Engineer: The target is an AsnC/Lrp transcription regulator's ligand binding domain, from Candidatus Bathyarchaeota: MEQALILGKISHRVPKDIINKFRKIRGVSEANLIFGPYDFYATIQTETKERMGDIAFQIRSIEGVLDSLTCYVVSFSDIRPEATGSGIE

The starting binder is a nanobody, numbered sequentially: DVQLVESGGGLVQAGGSLGLSCAASGTILSKYPTGWYRQAPGKQREMVATSFSDGTTKYADSAKGRFTISRDNAKNTVYLQMNSLKPEDTAVYYCNYFVAPPGERDKSYWGQGTQVTVSS

Predicted complex (target, then binder):
């Protein structure tokens, strides 16, 4: 099971129910507005990393979403910088 | 070293058909949401059709029933079959794919586009 956190920005003109649109996407387990440098978060659970990209695309494609980034859930052993030629991926 | 090369654009009469293709190198399109957008002069670029990594598809309302997206994974190519074309379909059509890289902003990569012109 692959897991990620998506953080994003929304336009001030979005529909008040934009969070419900996020929650309707298959693979989104939780989504809420937040106060801070980002305007919303969504948590993602899916079977493959490829499906993670599909879900991130669907969130990014909702009208009013201005930007997003995807933070993948890893174990400590996955973030061993000296073990990879290209760093953390 | 990623390249997306669109082809198949041209001039076609209203009611006609046109097939677009997008061949990729330096990436594997089947791993990513991949699709077609279009931009008419003076308008914003809009989604036309998307093929997801699991093979499901999504279409803009203006394209439903007339356009079909498909893939050939062996050729690393995505297609857009456009039928019943209307003058409103006149635009530059762009192939793209979407990446959610770890620790970076999510982003799309684009081809250079192919012109489709539908005469009345």
């Amino acid at each position: 099971m692959e897991q990620a956190l998506i953080l994003g920005k929304i336009s001030h003109r979005v529909p008040k129910d934009i969070i419900n649109k996020f929650r309707k996407i298959r693979g989104v387990s939780e989504a809420n507005l937040i106060f801070g440098p980002y305007d919303f978060y969504a948590t993602i659970q899916t079977e493959t990393k490829e499906r993670m990209g599909d879900i991130a695309f669907q969130i990014r494609s909702i009208e009013g979403v201005l930007d997003s980034l995807t933070c993948y859930v890893v174990s400590f052993s996955d973030i061993r910088p000296e073990a990879t030629g290209s760093g953390i991926e | 070293d990623v390249q997306l090369v669109e082809s198949g654009g041209g001039l076609v009469q209203a009611g006609g058909s046109l097939g677009l293709s997008c061949a990729a190198s330096g990436t594997i399109l089947s791993k990513y949401p991949t699709g077609w957008y279009r931009q008419a002069p003076g308008k914003q670029r809009e989604m036309v059709a998307t093929s997801f990594s699991d093979g499901t598809t999504k279409y803009a309302d203006s394209a439903k029933g007339r356009f079909t997206i498909s893939r050939d994974n062996a050729k690393n190519t995505v297609y857009l079959q456009m039928n019943s074309l209307k003058p409103e379909d006149t635009a530059v059509y762009y192939c793209n794919y979407f990446v959610a890289p770890p620790g970076e902003r999510d982003k799309s990569y684009w081809g250079q586009g192919t012109q489709v012109t539908v005469s009345s």

How does it sit?

Analyst: Its three CDR loops cover a target helix, around Glu50 to Ser61, and a strand, around Asp67 to Tyr72. The binder's Pro33, Thr50, Phe52 and Phe98 surround the helix's Phe57, while its Ala100, Pro102, Arg105 and Asp106 follow the strand. All structures and outcomes here are predicted by a model, so real binding may differ.

Engineer: Does S53R+S108F make the binder less effective?

Analyst: No, it is predicted to be more effective and becomes the working design. In CDR2, Arg53 still lies against target Glu50 and keeps a backbone hydrogen bond to target Asp54, but loses serine's other hydrogen bonds. In CDR3, Ser108 has no lasting contact, whereas Phe108 meets target Phe57 and Arg60. That added cover may help, though neither replacement is isolated.

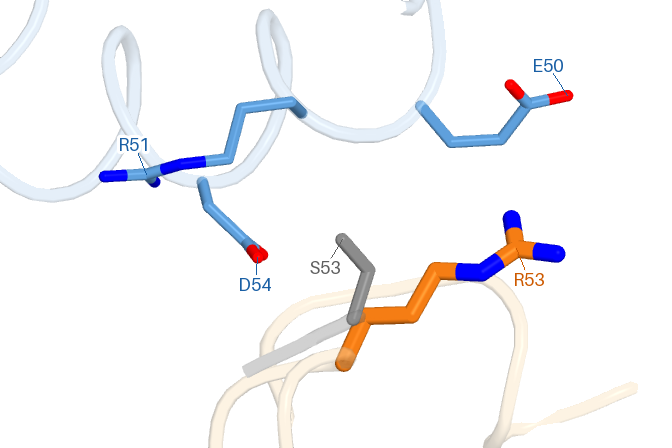
S53R near target Glu50, Arg51 and Asp54, with the old side chain gray, the new one orange and target residues blue. Only one of the repeated predictions is pictured each time, with dashes for its possible hydrogen bonds; only those that persist from model to model count as bonds in the text.

Engineer: Could D106N+F108Y give a tighter hold?

Analyst: No, the predicted hold is far looser. Binder Asp106 hydrogen-bonds to target Ser68 and Thr70, and the pair removes its charge while adding a hydroxyl to the neighboring Phe108. No reliable pose emerges, so the contacts cannot say which matters.

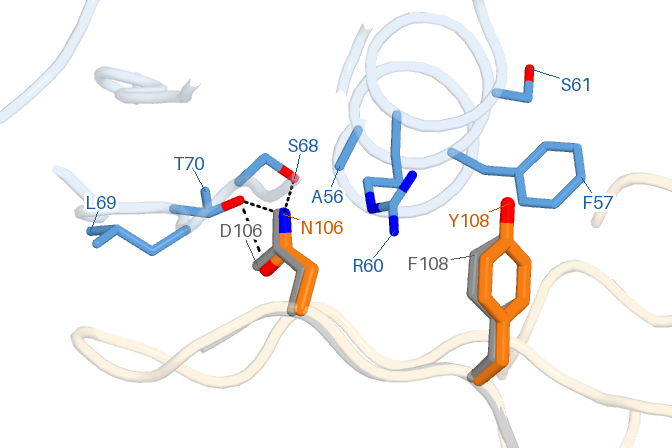
D106N+F108Y beside target Phe57, Arg60, Ser68 and Thr70.

Engineer: How would binding shift with F52P?

Analyst: It would likely weaken. Phe52 in CDR2 rests on target Asp54, Phe57 and Gln58, while proline reaches only Asp54. The shorter side chain probably leaves this part of the helix uncovered.

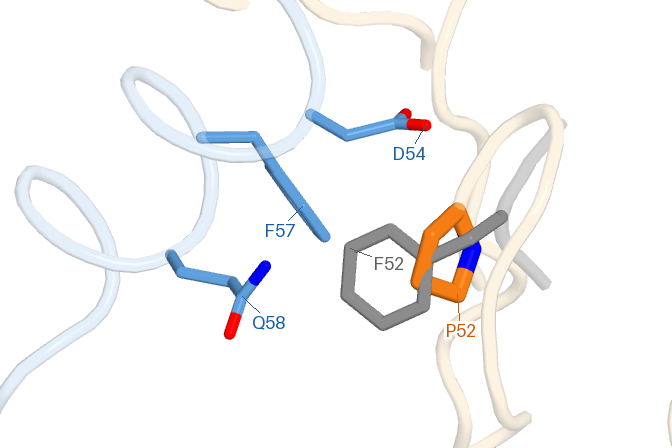
F52P beside target Asp54, Phe57 and Gln58.

Engineer: Does R105D make it less effective?

Analyst: No, it is predicted to be about equally effective, and Arg105 stays. That CDR3 arginine forms a salt bridge with target Asp67, whereas aspartate only grazes target Ser68 and Leu69. The bridge apparently contributes little, perhaps because water competes for both charges.

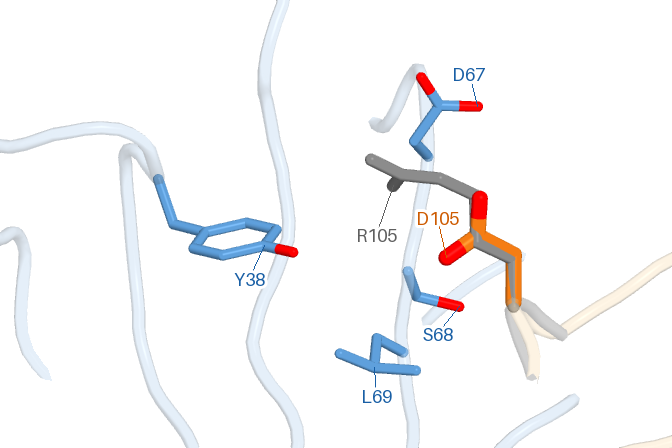
R105D near target Asp67, Ser68 and Leu69.

Engineer: Could K58L tighten the hold?

Analyst: Yes, a tighter hold is predicted, and Leu58 joins the working design. Lys58 in CDR2 just brushes target Ser61. Leucine instead brushes target Phe57, and the binder's framework Tyr37 now settles against that ring. The direct contact is slight, so the gain may reflect more hydrophobic surroundings for Phe57.

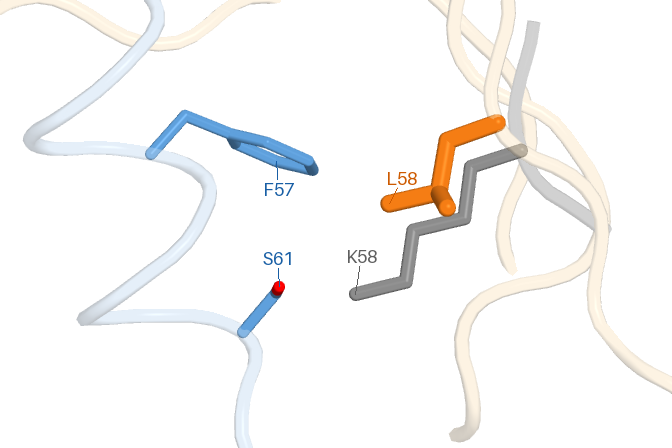
K58L near target Phe57 and Ser61.

Engineer: How would binding shift with P33L?

Analyst: It would likely weaken sharply. Pro33 in CDR1 fits against target Gly53, Asp54 and Phe57. Leucine loses the Gly53 contact, and binder Ala100 comes off target Thr70. Glycine allows a close approach to the helix, which compact proline probably exploits better.

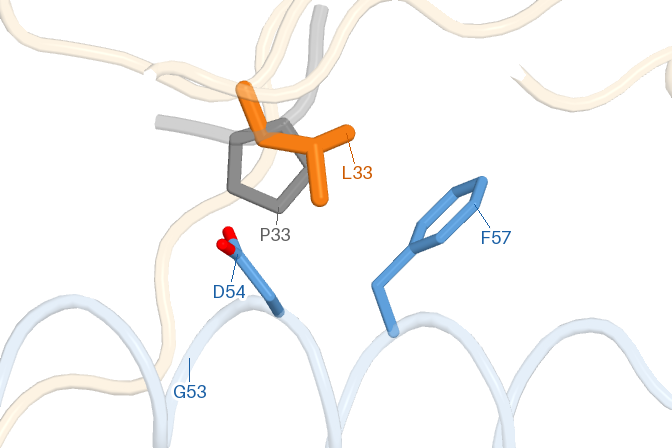
P33L beside target Gly53, Asp54 and Phe57.

Engineer: Does F98L+F108L make the binder less effective?

Analyst: Yes, far less effective in the prediction. In CDR3, Leu98 keeps phenylalanine's contacts with target Ala56 and Phe57 but loses Arg60, while Leu108 retains Phe57 and Arg60. Binder Phe52 also leaves target Phe57, and binder Ala100 leaves target Thr70. Broad rings may fill this area better, though the two replacements cannot be separated.

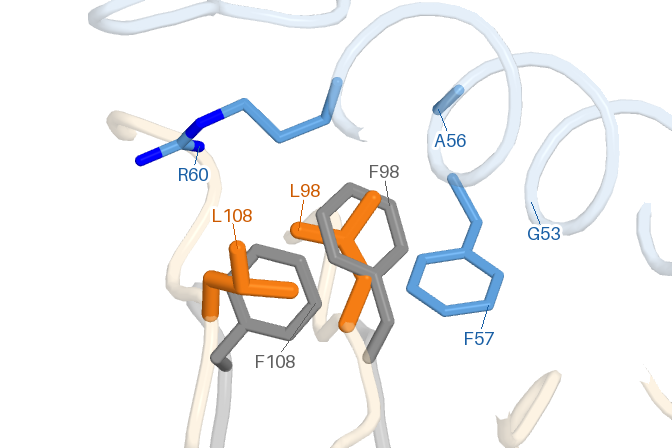
F98L+F108L beside target Ala56, Phe57 and Arg60.

Engineer: Could A100Y give a tighter hold?

Analyst: No, a much looser one is expected. Ala100 in CDR3 sits against target Thr70, and its backbone hydrogen-bonds to target Tyr72. With tyrosine there is no dependable pose, plausibly because the ring lacks room.

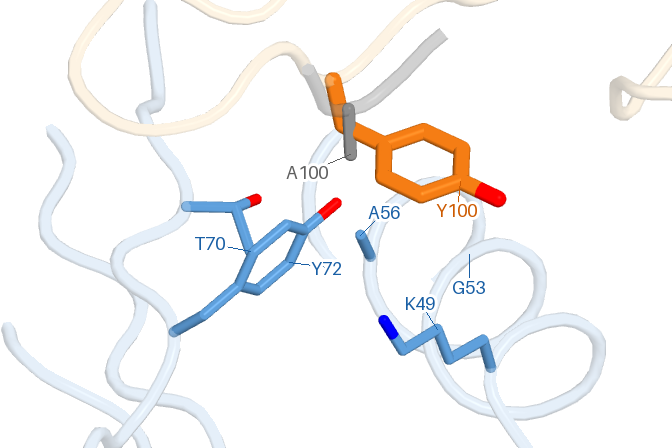
A100Y near target Gly53, Thr70 and Tyr72.

Engineer: How would binding shift with R53K+D106F?

Analyst: It would probably weaken greatly, and the model cannot place the binder with confidence. Lysine preserves the binder's positive charge near target Glu50, but phenylalanine cannot make Asp106's side-chain hydrogen bonds to the target strand. That looks the harsher replacement, although this design does not isolate it.

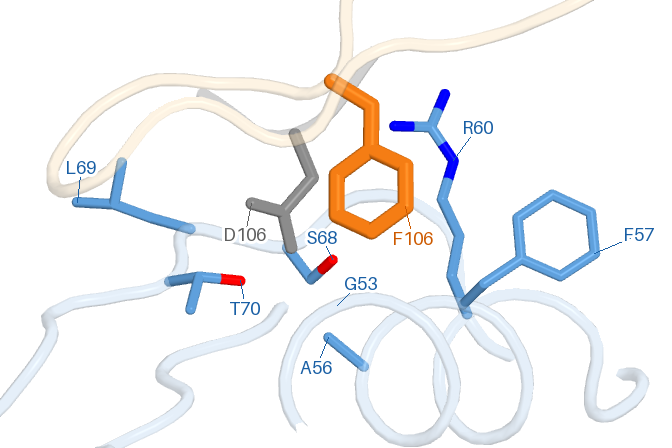
D106F near target Arg60, Ser68, Leu69 and Thr70.

Engineer: Does R105N make it less effective?

Analyst: No, the prediction is about the same, so Arg105 remains. Asparagine trades the salt bridge with target Asp67 for a hydrogen bond. Positive, negative and neutral side chains all fare similarly, suggesting a tolerant position.

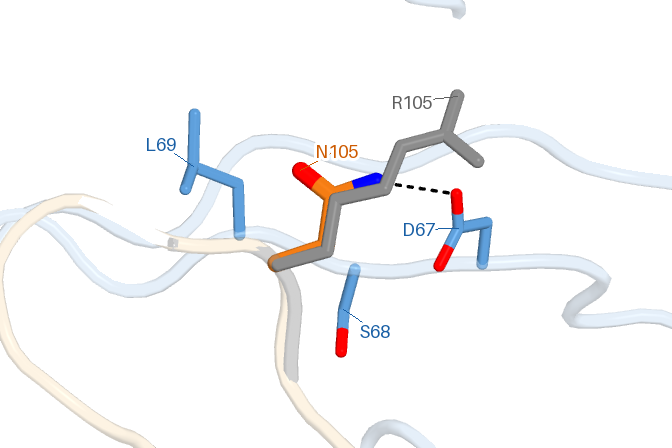
R105N beside target Asp67, Ser68 and Leu69.

Engineer: Could F52S tighten the hold?

Analyst: No, the modelled hold is looser. Serine still touches target Asp54 and hydrogen-bonds to target Gln58, but loses target Phe57, as does binder Tyr37. As with proline, the missing hydrophobic contact is the likely cost, and a new hydrogen bond does not repay it.

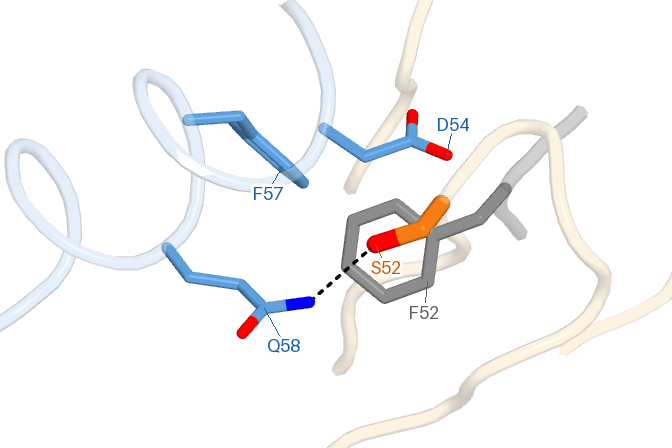
F52S beside target Asp54, Phe57 and Gln58.

Engineer: How would binding shift with D106N alone?

Analyst: It would likely weaken sharply. Asparagine keeps most of aspartate's contacts with target Ser68, Leu69 and Thr70, but loses the hydrogen bond to Thr70's backbone, and binder Ala100 slips off Thr70. Swapping an acceptor oxygen for a donor group may spoil the fit. This replacement alone could account for the result of D106N+F108Y.

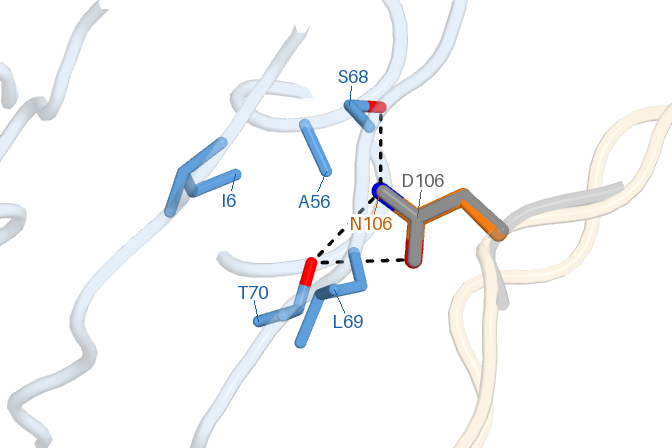
D106N beside target Ser68, Leu69 and Thr70.

Engineer: Does D106L make the binder less effective?

Analyst: Yes, it is predicted to be far less effective, with no trustworthy pose. Leucine is branched like aspartate, but its side chain cannot hydrogen-bond to target Ser68 or Thr70. Similar shape seems insufficient here.

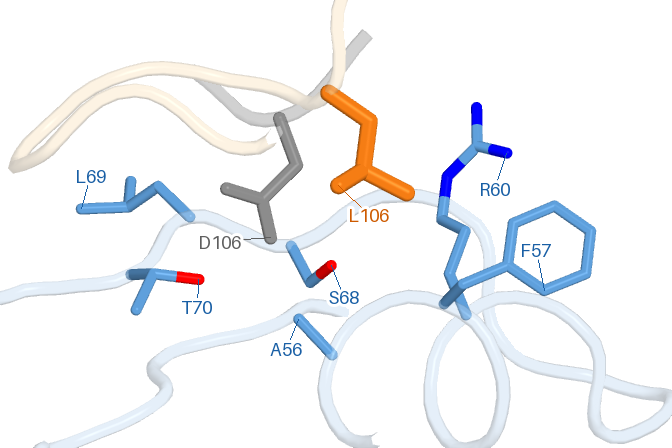
D106L near target Ser68, Leu69 and Thr70.

Engineer: Could D106H give a tighter hold?

Analyst: No, a looser one is predicted, though the drop is smaller than with asparagine or leucine. Histidine keeps the hydrogen bonds to target Ser68 and Thr70, including Thr70's backbone, and also reaches target Ile6 and Ala56. Binder Gly103 gains a backbone bond to Thr70, but binder Ala100 loses both Thr70 and Tyr72. The larger ring may preserve local bonding while shifting the loop.

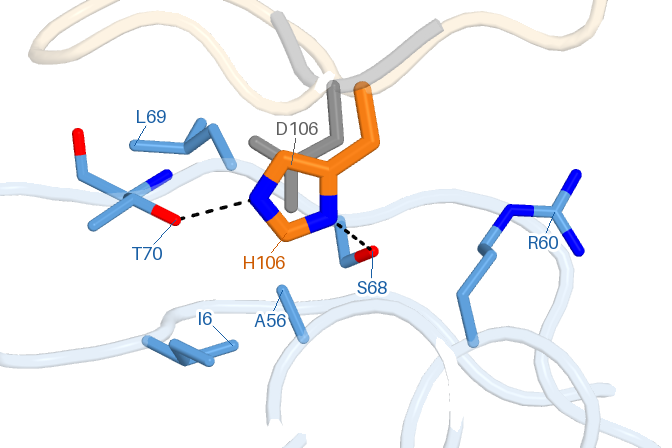
D106H among target Ile6, Ala56, Ser68 and Thr70.

Engineer: How would binding shift with F52L?

Analyst: It would probably strengthen, and Leu52 enters the working design. Leucine touches the same target residues as phenylalanine: Asp54, Phe57 and Gln58. Binder Leu58 now rests fully against Phe57, and binder Asp54 gains a backbone hydrogen bond to target Asp54, which binder Pro33 no longer touches. Unlike proline or serine, leucine still reaches Phe57, and it may leave its neighbors more room than a ring does.

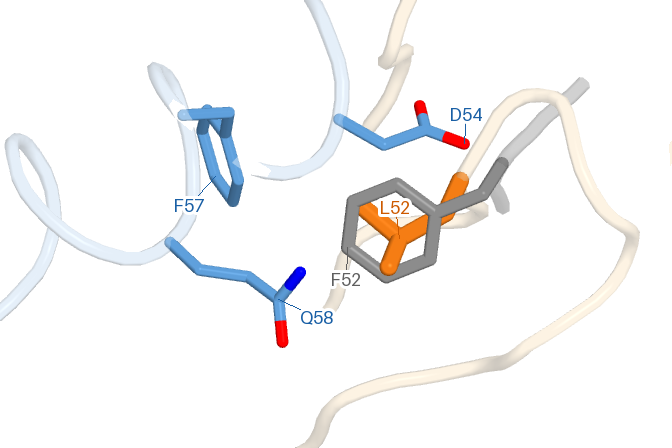
F52L beside target Asp54, Phe57 and Gln58.

Engineer: Does P33G+L52I make it less effective?

Analyst: Yes, less effective in the model. Ile52 keeps leucine's contacts, but Gly33 loses target Gly53 and only skims target Asp54 and Phe57. The backbone bonds from binder Arg53 and Asp54 to target Asp54 disappear, as does binder Asp54's salt bridge with target Arg51. Either glycine's flexibility or isoleucine's different branching could unsettle the loops.

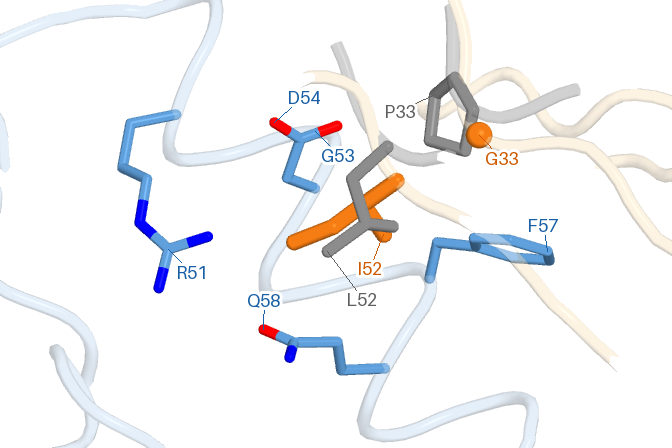
P33G+L52I near target Arg51, Gly53, Asp54 and Phe57.

Engineer: Could P33N+F98L tighten the hold?

Analyst: No, the expected hold is far looser, and no convincing pose appears. In the working design, both binder residues touch target Phe57. Asparagine brings polarity to that hydrophobic contact and leucine removes a ring, but their separate effects are unclear.

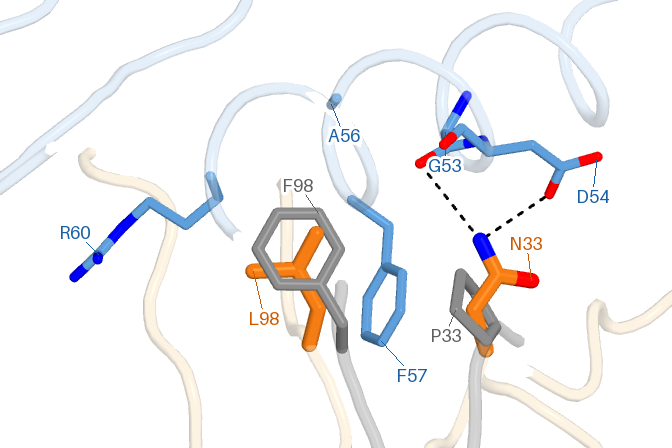
P33N+F98L near target Gly53, Ala56, Phe57 and Arg60.

Engineer: Which design comes out best overall?

Analyst: The one carrying F52L+S53R+K58L+S108F, with a confidently modelled interface and far better predicted binding than the start: DVQLVESGGGLVQAGGSLGLSCAASGTILSKYPTGWYRQAPGKQREMVATSLRDGTTLYADSAKGRFTISRDNAKNTVYLQMNSLKPEDTAVYYCNYFVAPPGERDKFYWGQGTQVTVSS

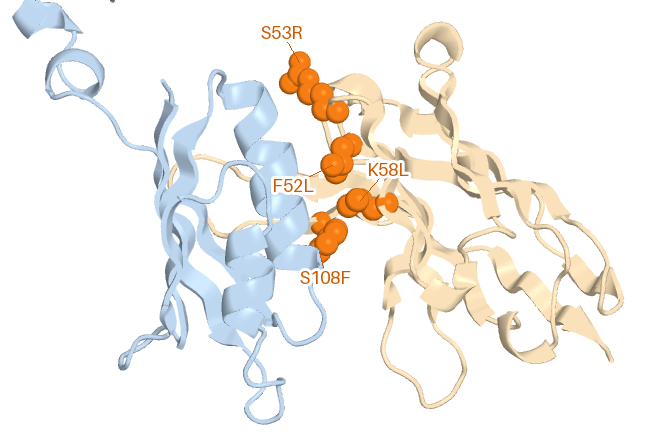
The whole final complex, with the target pale blue, the binder pale orange and side chains that differ from the start as orange spheres.

Engineer: So what does this target want from a binder?

Analyst: The predictions favor a hydrophobic pocket around target Phe57, formed by the binder's Pro33, Tyr37, Thr50, Leu52, Leu58, Phe98 and Phe108. They prefer leucine at binder positions 52 and 58, proline at 33, and rings at 98 and 108, though those rings only change alongside other replacements. The same caveat applies to binder Arg53, which lies against target Glu50.

Along the target strand, they favor binder Asp106 bonding to target Ser68 and Thr70, with a small residue at binder position 100. Binder position 105 accepts varied polar side chains. They disfavor replacing Asp106, even with asparagine, adding bulk at 33 or 100, and shrinking 52 until it no longer reaches target Phe57.